Tuning an antibody against a Bacillota sigma factor

The target is an RNA polymerase sigma factor from Bacillota, possibly just one domain of it: MHFTIYVSDETLGTVLHRLSEKQRSAILLRYFQGMNDRKISELYHVSRSAICSRRTRGLRKLKMLLSEGK

The starting binder is an antibody Fv: VH: EVKLVESGGGLVQPGGSLRLSCATSGFILRDDFMAWVRQPPGKALEWLAFILQVGRLGTTDYSASVKGRFTISRDNSQSILYLQMNTLRAEDSATYYCARFPDYYEAMAYWGQGTLVTVSA VL: QVLMTQTPLSLPVSLGDQASISCRSSQSLVDDDGEEYLEWYLQKPGQSPKLLIYKASNRASGVPDRFSGSGSGTDFTLKISRVEAEDLGVYYCFQDFDAPATFGGGTKLEIK

Predicted structure:
């Protein structure tokens, strides 16, 4: 999958693998496909708060992994 | 040395607006996880809002009690976190704290001293 | 939203006693990696809250080893092995596992 965020695409691709599938999916759909949390929640048949939480925990983990220089 | 200093509290009438500031130092605000928490006098702590940015990937979220009325934001050039509070109600009277979640803990390890907001006719 | 229920609401102790504070969440706070998103804070009178425990059982820097956190899933406990005067105040549990993040109602630790 191609990534277009401002960190290195190779570095980002590597650290995205280390997220859970739920976290990675929420981030990719929100930031790379432009879906809001409501639409993602409808897609997965879960609450909007669950999608927000997956996305937020994913971003927190991504921040940690990028700061470790991985 | 991380420092957080809230300001902008005061007396305001119901329906009014107020903007709180949290002056930050000792870290880069642009790429950090920050929250606002309030405490009415003699009551429990209440989480209000957070802001998190990782590169261009950003998110904010709000408690149900303030969603649509309050807005968390930041000015990275001045290293200030804001809470814009609109349509204030008596139940918004509280001490307001800003807090920082450093990556090491993933928990609110740094808190400001708080700023008091009183909403009264 | 996740309800965080603390018991007791007030805990009178003598100095030197062991104290135990319970926090129960309305849903599991464990992520896919097995991490517990439960924190404990102490607010002394007139002060800002201070982080004691993060991820259920880890002491923050500078927190004495008489404080310990335990529990899993929905049931969590903070223990103080020997209460000192500086430990008095209100203890809060907190979850940021599911949005919106929520605090417990607090437990006041006070002298008998």
């Amino acid at each position: 999958m191609h990534f277009t965020i401002y960190v290195s695409d190779e570095t980002l691709g590597t650290v995205l693998h280390r997220l859970s599938e739920k976290q990675r999916s929420a981030i990719l759909l929100r930031y790379f496909q432009g879906m809001n949390d409501r639409k993602i929640s409808e897609l997965y048949h879960v609450s909007r708060s669950a999608i927000c939480s997956r996305r937020t925990r994913g971003l927190r983990k991504l921040k940690m992994l990028l700061s470790e220089g991985k | 040395e991380v420092k957080l200093v809230e300001s902008g509290g005061g007396l305001v009438q119901p329906g009014g607006s107020l903007r709180l500031s949290c002056a930050t130092s000792g870290f880069i605000l642009r790429d950090d996880f920050m929250a606002w928490v309030r405490q009415p006098p003699g009551k429990a702590l209440e989480w209000l809002a957070f802001i998190l940015q990782v590169g261009r990937l950003g998110t904010t979220d709000y408690s149900a009690s303030v969603k649509g009325r309050f807005t968390i934001s930041r000015d990275n050039s001045q290293s200030i976190l804001y809470l814009q509070m609109n349509t204030l109600r008596a139940e918004d009277s509280a001490t307001y704290y800003c807090a920082r979640f450093p990556d090491y803990y993933e928990a609110m390890a740094y808190w400001g001293q708080g700023t008091l907001v009183t909403v009264s006719a | 939203q996740v309800l965080m229920t603390q018991t007791p609401l007030s805990l009178p102790v003598s100095l030197g006693d062991q104290a135990s504070i319970s926090c129960r969440s309305s849903q599991s706070l464990v992520d896919d990696d097995g991490e517990e998103y439960l924190e404990w804070y102490l607010q002394k009178p007139g002060q800002s809250p201070k982080l004691l425990i993060y991820k259920a059982s880890n002491r923050a820097s500078g927190v004495p080893d008489r404080f310990s956190g335990s529990g899993s899933g929905t049931d969590f406990t903070l223990k103080i092995s020997r209460v000192e005067a500086e430990d008095l105040g209100v203890y809060y549990c907190f979850q940021d596992f599911d949005a919106p993040a929520t605090f417990g109602g607090g437990t006041k630790l006070e002298i008998k």

Structures and binding outcomes here are all computed, not measured. Numbering runs sequentially along each chain, and antibody residues are marked heavy or light.

The Fv sits on a mostly helical surface. Heavy CDR-H2 covers target Y31, L59 and L62, while CDR-H1, CDR-H3 and the light chain meet the target's basic R57, R60, K61 and K63. Each round swaps residues in the parent, the best design so far.

1. Heavy L57V shortens a CDR-H2 leucine resting against target Y31 and L59. For binding, the swap is predicted to be detrimental. Valine keeps both partners but probably fills the hydrophobic space less fully.

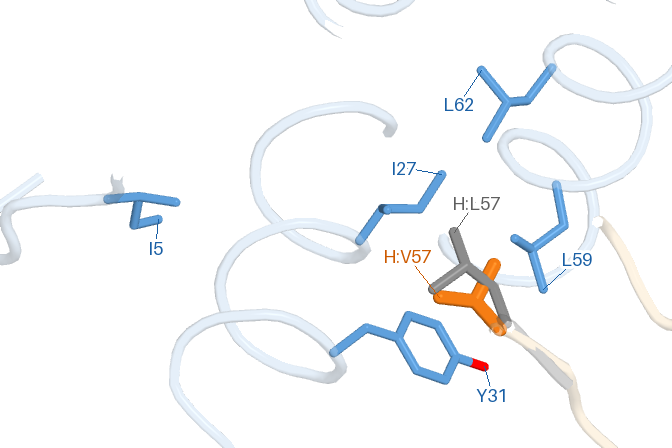
Heavy L57V near target Y31 and L59, with the old side chain gray, the new one orange and target residues blue. Only one of the repeated predictions is pictured each time, with dashes for its possible hydrogen bonds; some don't hold up in repeat predictions, and the text doesn't count them.

2. Heavy F50L+L57V repeats that swap and replaces a CDR-H2 ring lying against target T56. Bearing both, the antibody is predicted to bind less strongly. Heavy L50 finds no lasting contact, though the valine alone could account for the decline.

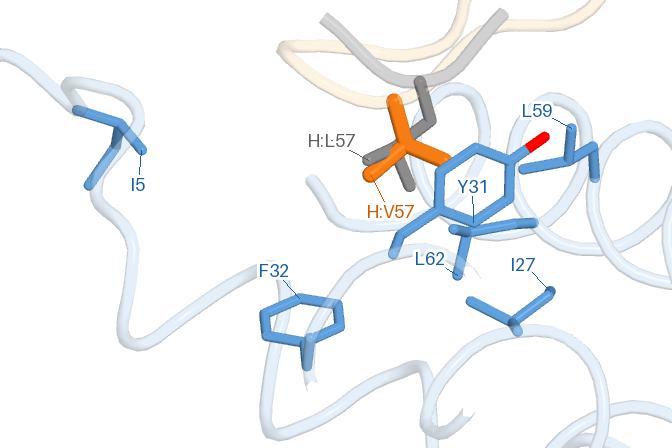
Heavy L57V beside target Y31, F32 and L59.

3. Heavy V54I+G58Y enlarges two CDR-H2 residues: the valine touches target L59, L62 and K63, and the glycine backbone hydrogen-bonds to target Y31. Set against the parent, predicted binding is inferior. Those contacts all persist, leaving the decline unexplained.

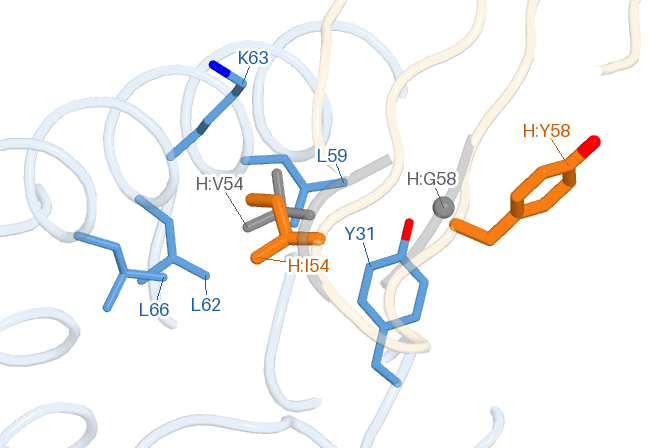
Heavy V54I+G58Y with target Y31, L59, L62 and K63.

4. Heavy R56W replaces a CDR-H2 arginine with no stable hold on the target. In predicted binding, the variant falls far below the parent. It cannot be placed reliably, so the cause is uncertain; the arginine may help shape the loop.

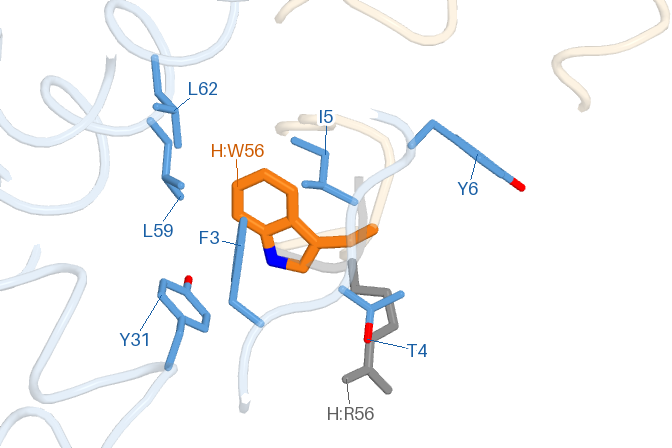
Heavy R56W with target I5, Y31 and L59.

5. Heavy F33H changes the CDR-H1 ring lying against target R60. With histidine introduced, the complex is predicted to be far weaker, and its geometry is uncertain. A smaller, more polar ring plausibly supports the arginine poorly.

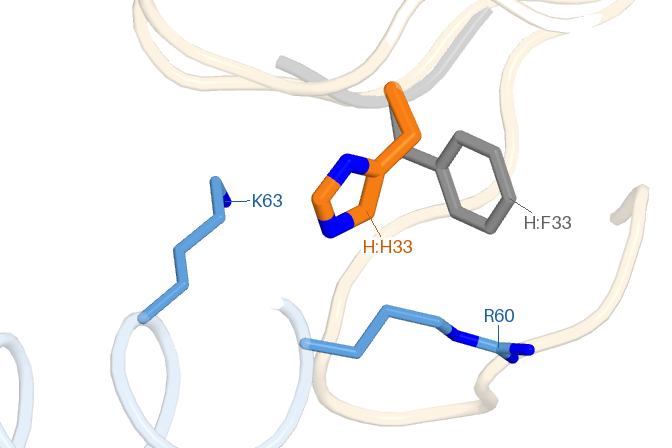
Heavy F33H, laid onto the parent's pose, with target R60 and K63.

6. Heavy L57W+G58F puts aromatics where the leucine meets target Y31 and L59 and the glycine bonds to Y31. The predicted effect is roughly neutral, and the parent stays. Tryptophan additionally reaches target L12, L16, I27, F32 and L62, and the backbone bond survives. However, heavy L52 leaves target R60 and heavy V54 leaves target L62, perhaps cancelling the gain.

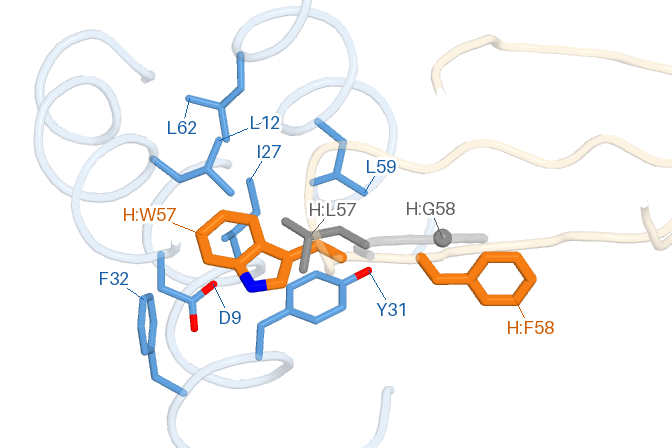
Heavy L57W+G58F among target L12, I27, Y31, F32 and L59.

7. Heavy E106Q neutralizes a CDR-H3 glutamate that has a backbone hydrogen bond with target R60. The antibody is predicted to bind more strongly, and becomes the parent. Glutamine keeps that bond, adds another and nestles against R60. The glutamate formed no salt bridge there, so a neutral amide probably suits the spot better.

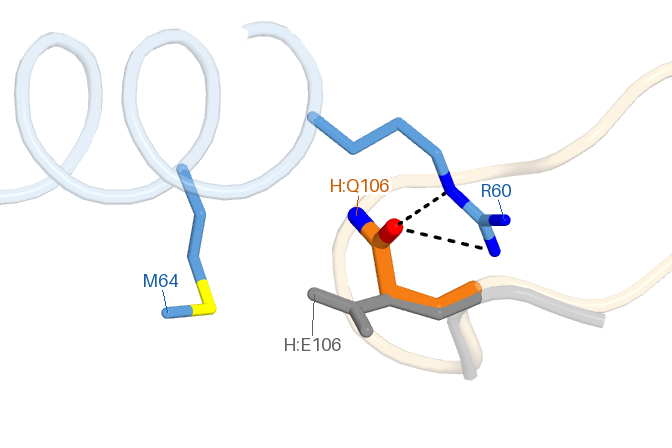
Heavy E106Q beside target R60 and M64.

8. Heavy G58I + light Y37R changes the glycine bonded to target Y31 and a CDR-L1 tyrosine lying against target R57. Predicted binding proves inferior to the parent's. The Y31 bond holds, but the new arginine sits near target R60, suggesting repulsion. CDR-H3 also shifts: heavy D103 and Y104 engage R60, while D103 loses target K63 and S67.

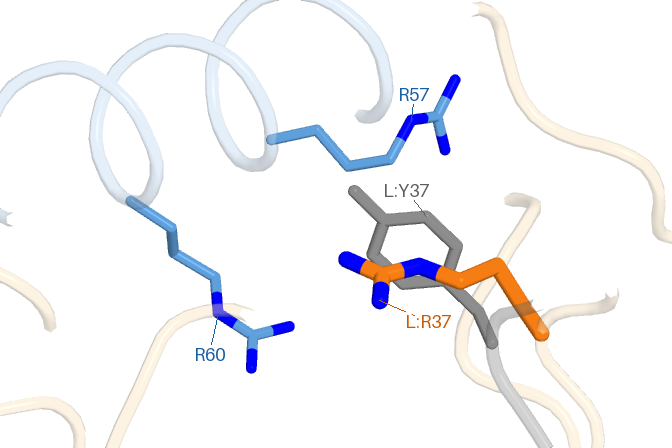
Light Y37R with target R57 and R60.

9. Light D31K+D32R reverses two CDR-L1 charges, the first grazing target Q23 and R57, the second target S20 and K22. The pair is predicted to underperform the parent. Neither new residue holds a contact, light D33 loses its salt bridge to target K61, and light D98 its bond to target S53. The basic surface likely repels the loop.

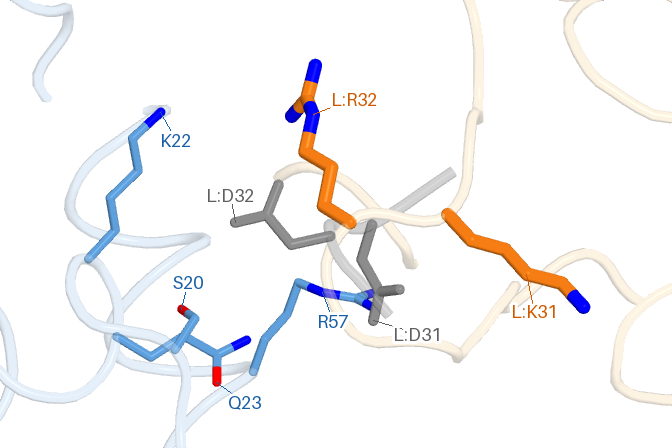
Light D31K+D32R with target S20, K22, Q23 and R57.

10. Heavy L52M+L57I replaces two CDR-H2 leucines, the first touching target L59 and R60, the second target L12, Y31 and L59. The modelled complex is weaker. Methionine trades R60 for target T56, isoleucine loses L12, and heavy G58 no longer bonds to Y31. Similar greasiness apparently cannot substitute for shape.

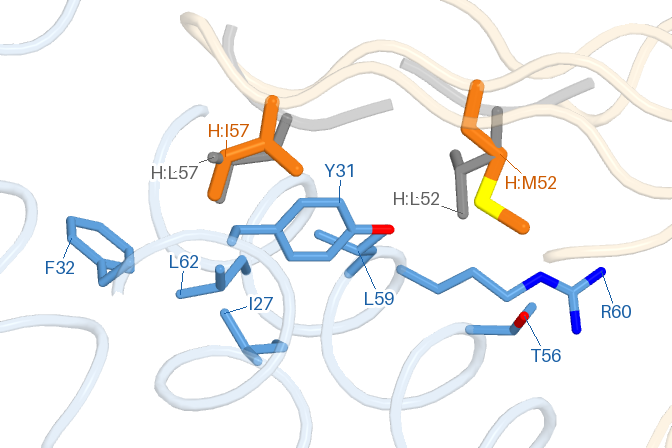
Heavy L52M+L57I with target Y31, T56, L59 and R60.

11. Heavy L57A trims the leucine touching target L12, Y31 and L59 to a methyl group. The swap is predicted to be detrimental. Alanine retains Y31 and L59 but misses L12, and heavy D103 picks up target S67. As with valine, too little bulk is the likely problem.

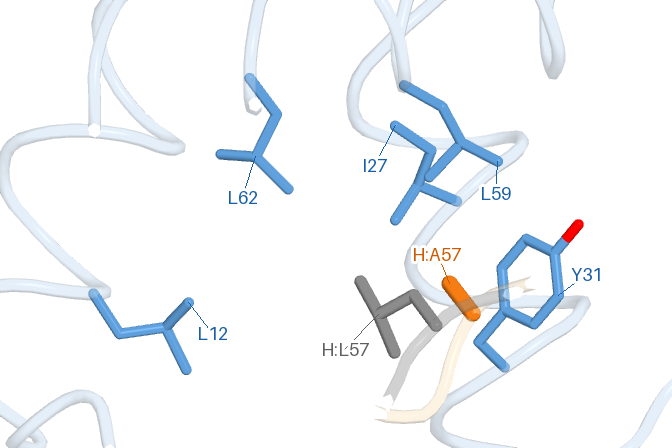
Heavy L57A near target L12, Y31 and L59.

12. Light D96S+D98A removes two CDR-L3 acids, one salt-bridged to target R60, the other hydrogen-bonded to target S53. This antibody is predicted to bind more strongly and becomes the parent. Serine bonds to R60 through backbone and side chain, alanine only brushes target S53 and R57, and light Y37 gains R60. Neutral groups may be cheaper to bury here, though neither swap is tested alone.

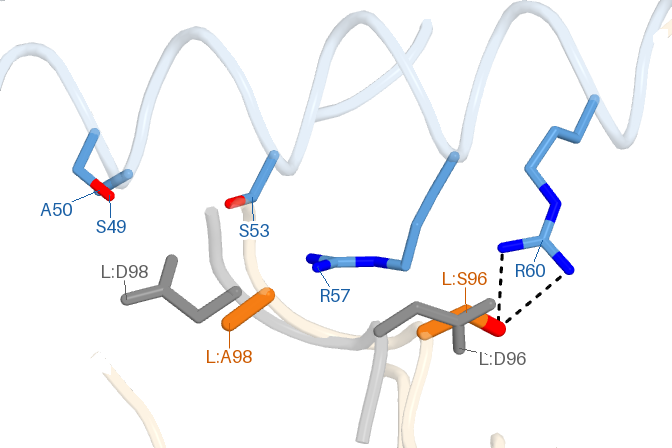
Light D96S+D98A with target S53, R57 and R60.

13. Light F97E+A98H replaces a CDR-L3 phenylalanine, which lies against target R57 and shares a backbone bond with it, and that lightly touching alanine. Predicted binding is about indistinguishable from the parent's, so neither is kept. Glutamate exchanges the backbone bond for a salt bridge, while histidine grazes target S53. Light Y37 leaves target R60 and bonds to R57, and light D32 engages target S20. Gains and losses seem to balance.

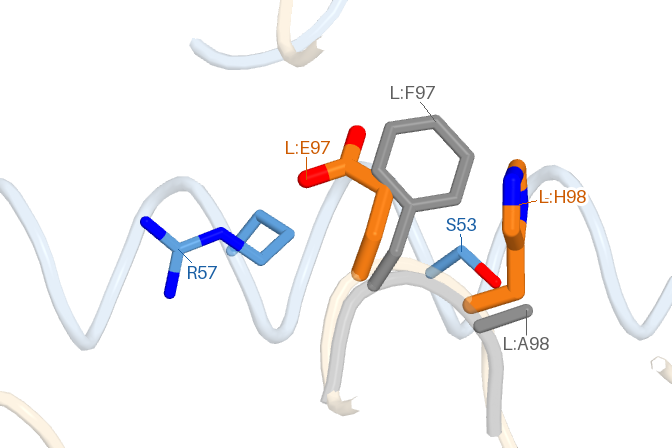
Light F97E+A98H beside target S53 and R57.

14. Light D33N+F97I alters the CDR-L1 aspartate paired with target K61 and the phenylalanine on target R57. The variant is predicted to trail the parent. Asparagine bonds to target Q23 instead, and isoleucine only skims target S53 and R57. Loosening either basic partner could explain the drop.

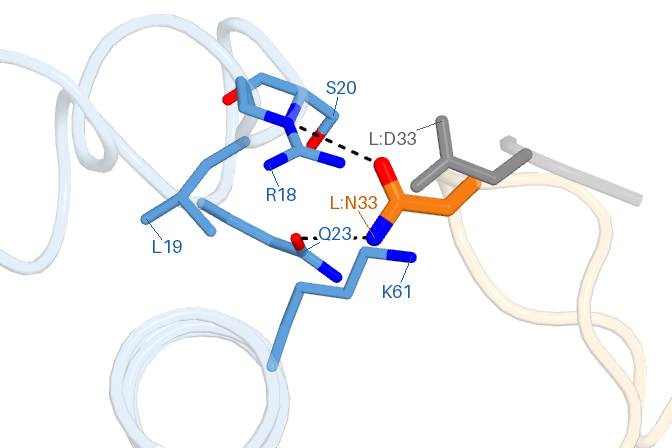
Light D33N with target Q23 and K61.

15. Heavy F33L+T59G removes the ring on target R60 and a CDR-H2 threonine that bonds to target R55 and touches target L59. The predicted complex is weaker. Leucine still meets R60, but glycine merely brushes target Y31, and heavy V54 loses L59. The missing ring, the missing threonine or both may be responsible.

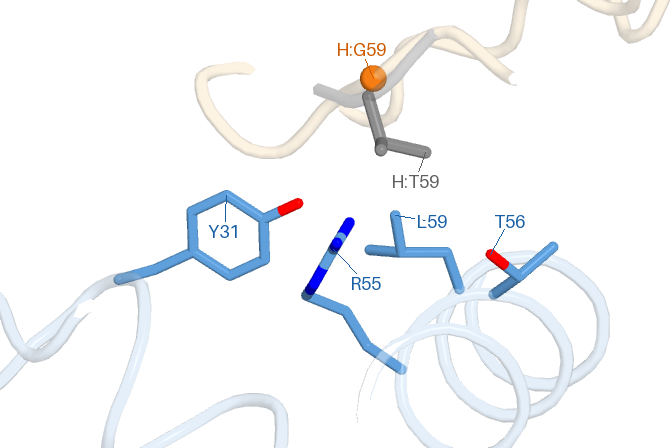
Heavy T59G with target Y31, R55 and L59.

16. Heavy Y104S + light A99I changes a CDR-H3 tyrosine without lasting target contact and a CDR-L3 alanine with backbone bonds to target S49 and S53. The pair is predicted to be beneficial and is carried forward. Serine stays disengaged, while isoleucine keeps the S53 bond and fits against target C52 and T56. Heavy D61 bonds to T56 as heavy F50 leaves it, and heavy L52 gains target K63. The added hydrophobic contact is a plausible cause, though serine may contribute indirectly.

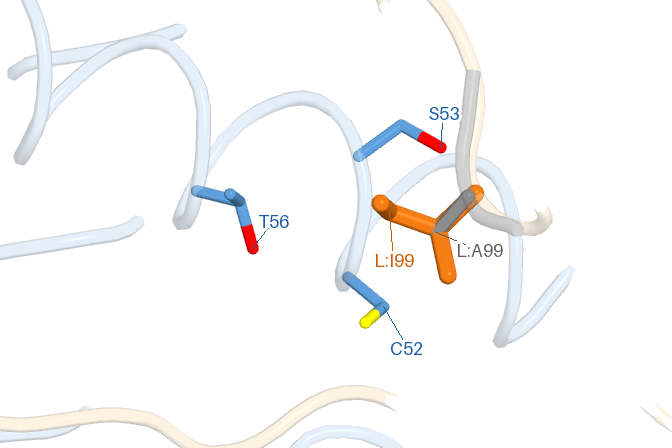
Light A99I with target C52, S53 and T56.

17. Heavy F33D+L57I replaces the ring on target R60 and the leucine on target Y31 and L59. The antibody is predicted to bind far less strongly. Aspartate abandons R60 for target K63, which heavy D32 and L52 lose. Isoleucine adds target F32, and new hydrogen bonds appear, but heavy G58 lets go of Y31. Given round 5, losing the phenylalanine is the likelier main cause.

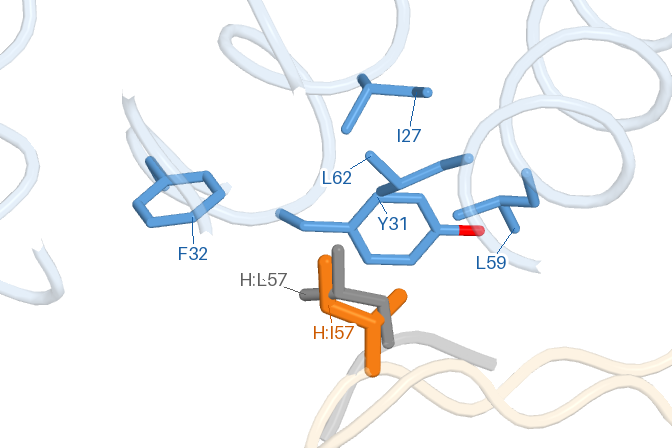
Heavy L57I among target Y31, F32 and L59.

The best design comes from round 16 and carries heavy Y104S+E106Q and light D96S+D98A+A99I. It is predicted to bind far better than the start, with a confidently modelled interface: VH: EVKLVESGGGLVQPGGSLRLSCATSGFILRDDFMAWVRQPPGKALEWLAFILQVGRLGTTDYSASVKGRFTISRDNSQSILYLQMNTLRAEDSATYYCARFPDSYQAMAYWGQGTLVTVSA VL: QVLMTQTPLSLPVSLGDQASISCRSSQSLVDDDGEEYLEWYLQKPGQSPKLLIYKASNRASGVPDRFSGSGSGTDFTLKISRVEAEDLGVYYCFQSFAIPATFGGGTKLEIK

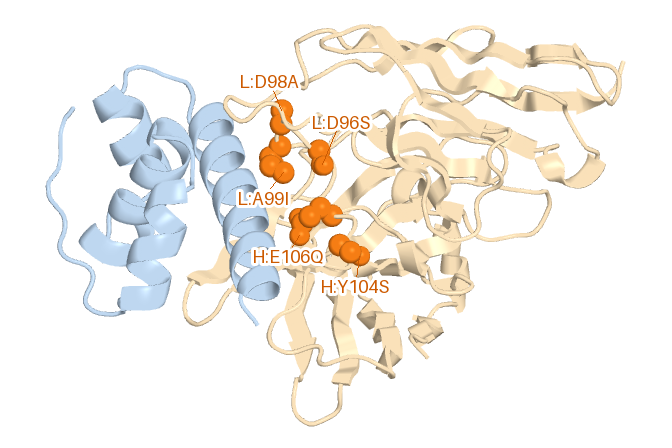
The final complex, target pale blue and antibody pale orange, with side chains that differ from the start as orange spheres.

The predictions favor surrounding target R60 with aromatic and neutral polar groups: heavy F33 and Q106, and light Y37 and S96. Acids suit the neighboring basic residues, with light D31 at target R57, light D33 at target K61, and heavy D32 and D103 at target K63. Target R57 appears to accept either phenylalanine or glutamate at light 97.

The hydrophobic patch around target Y31, L59 and L62 favors heavy L52, V54 and L57, alongside the hydrogen bonds of heavy G58 and T59. Target C52 and T56 seem to welcome a branched hydrophobe at light 99.

The predictions argue against positive charge in CDR-L1, shrinking heavy L57, replacing heavy F33, and tryptophan at heavy 56. Extra bulk in CDR-H2 brings no predicted gain, even when it reaches more of the target.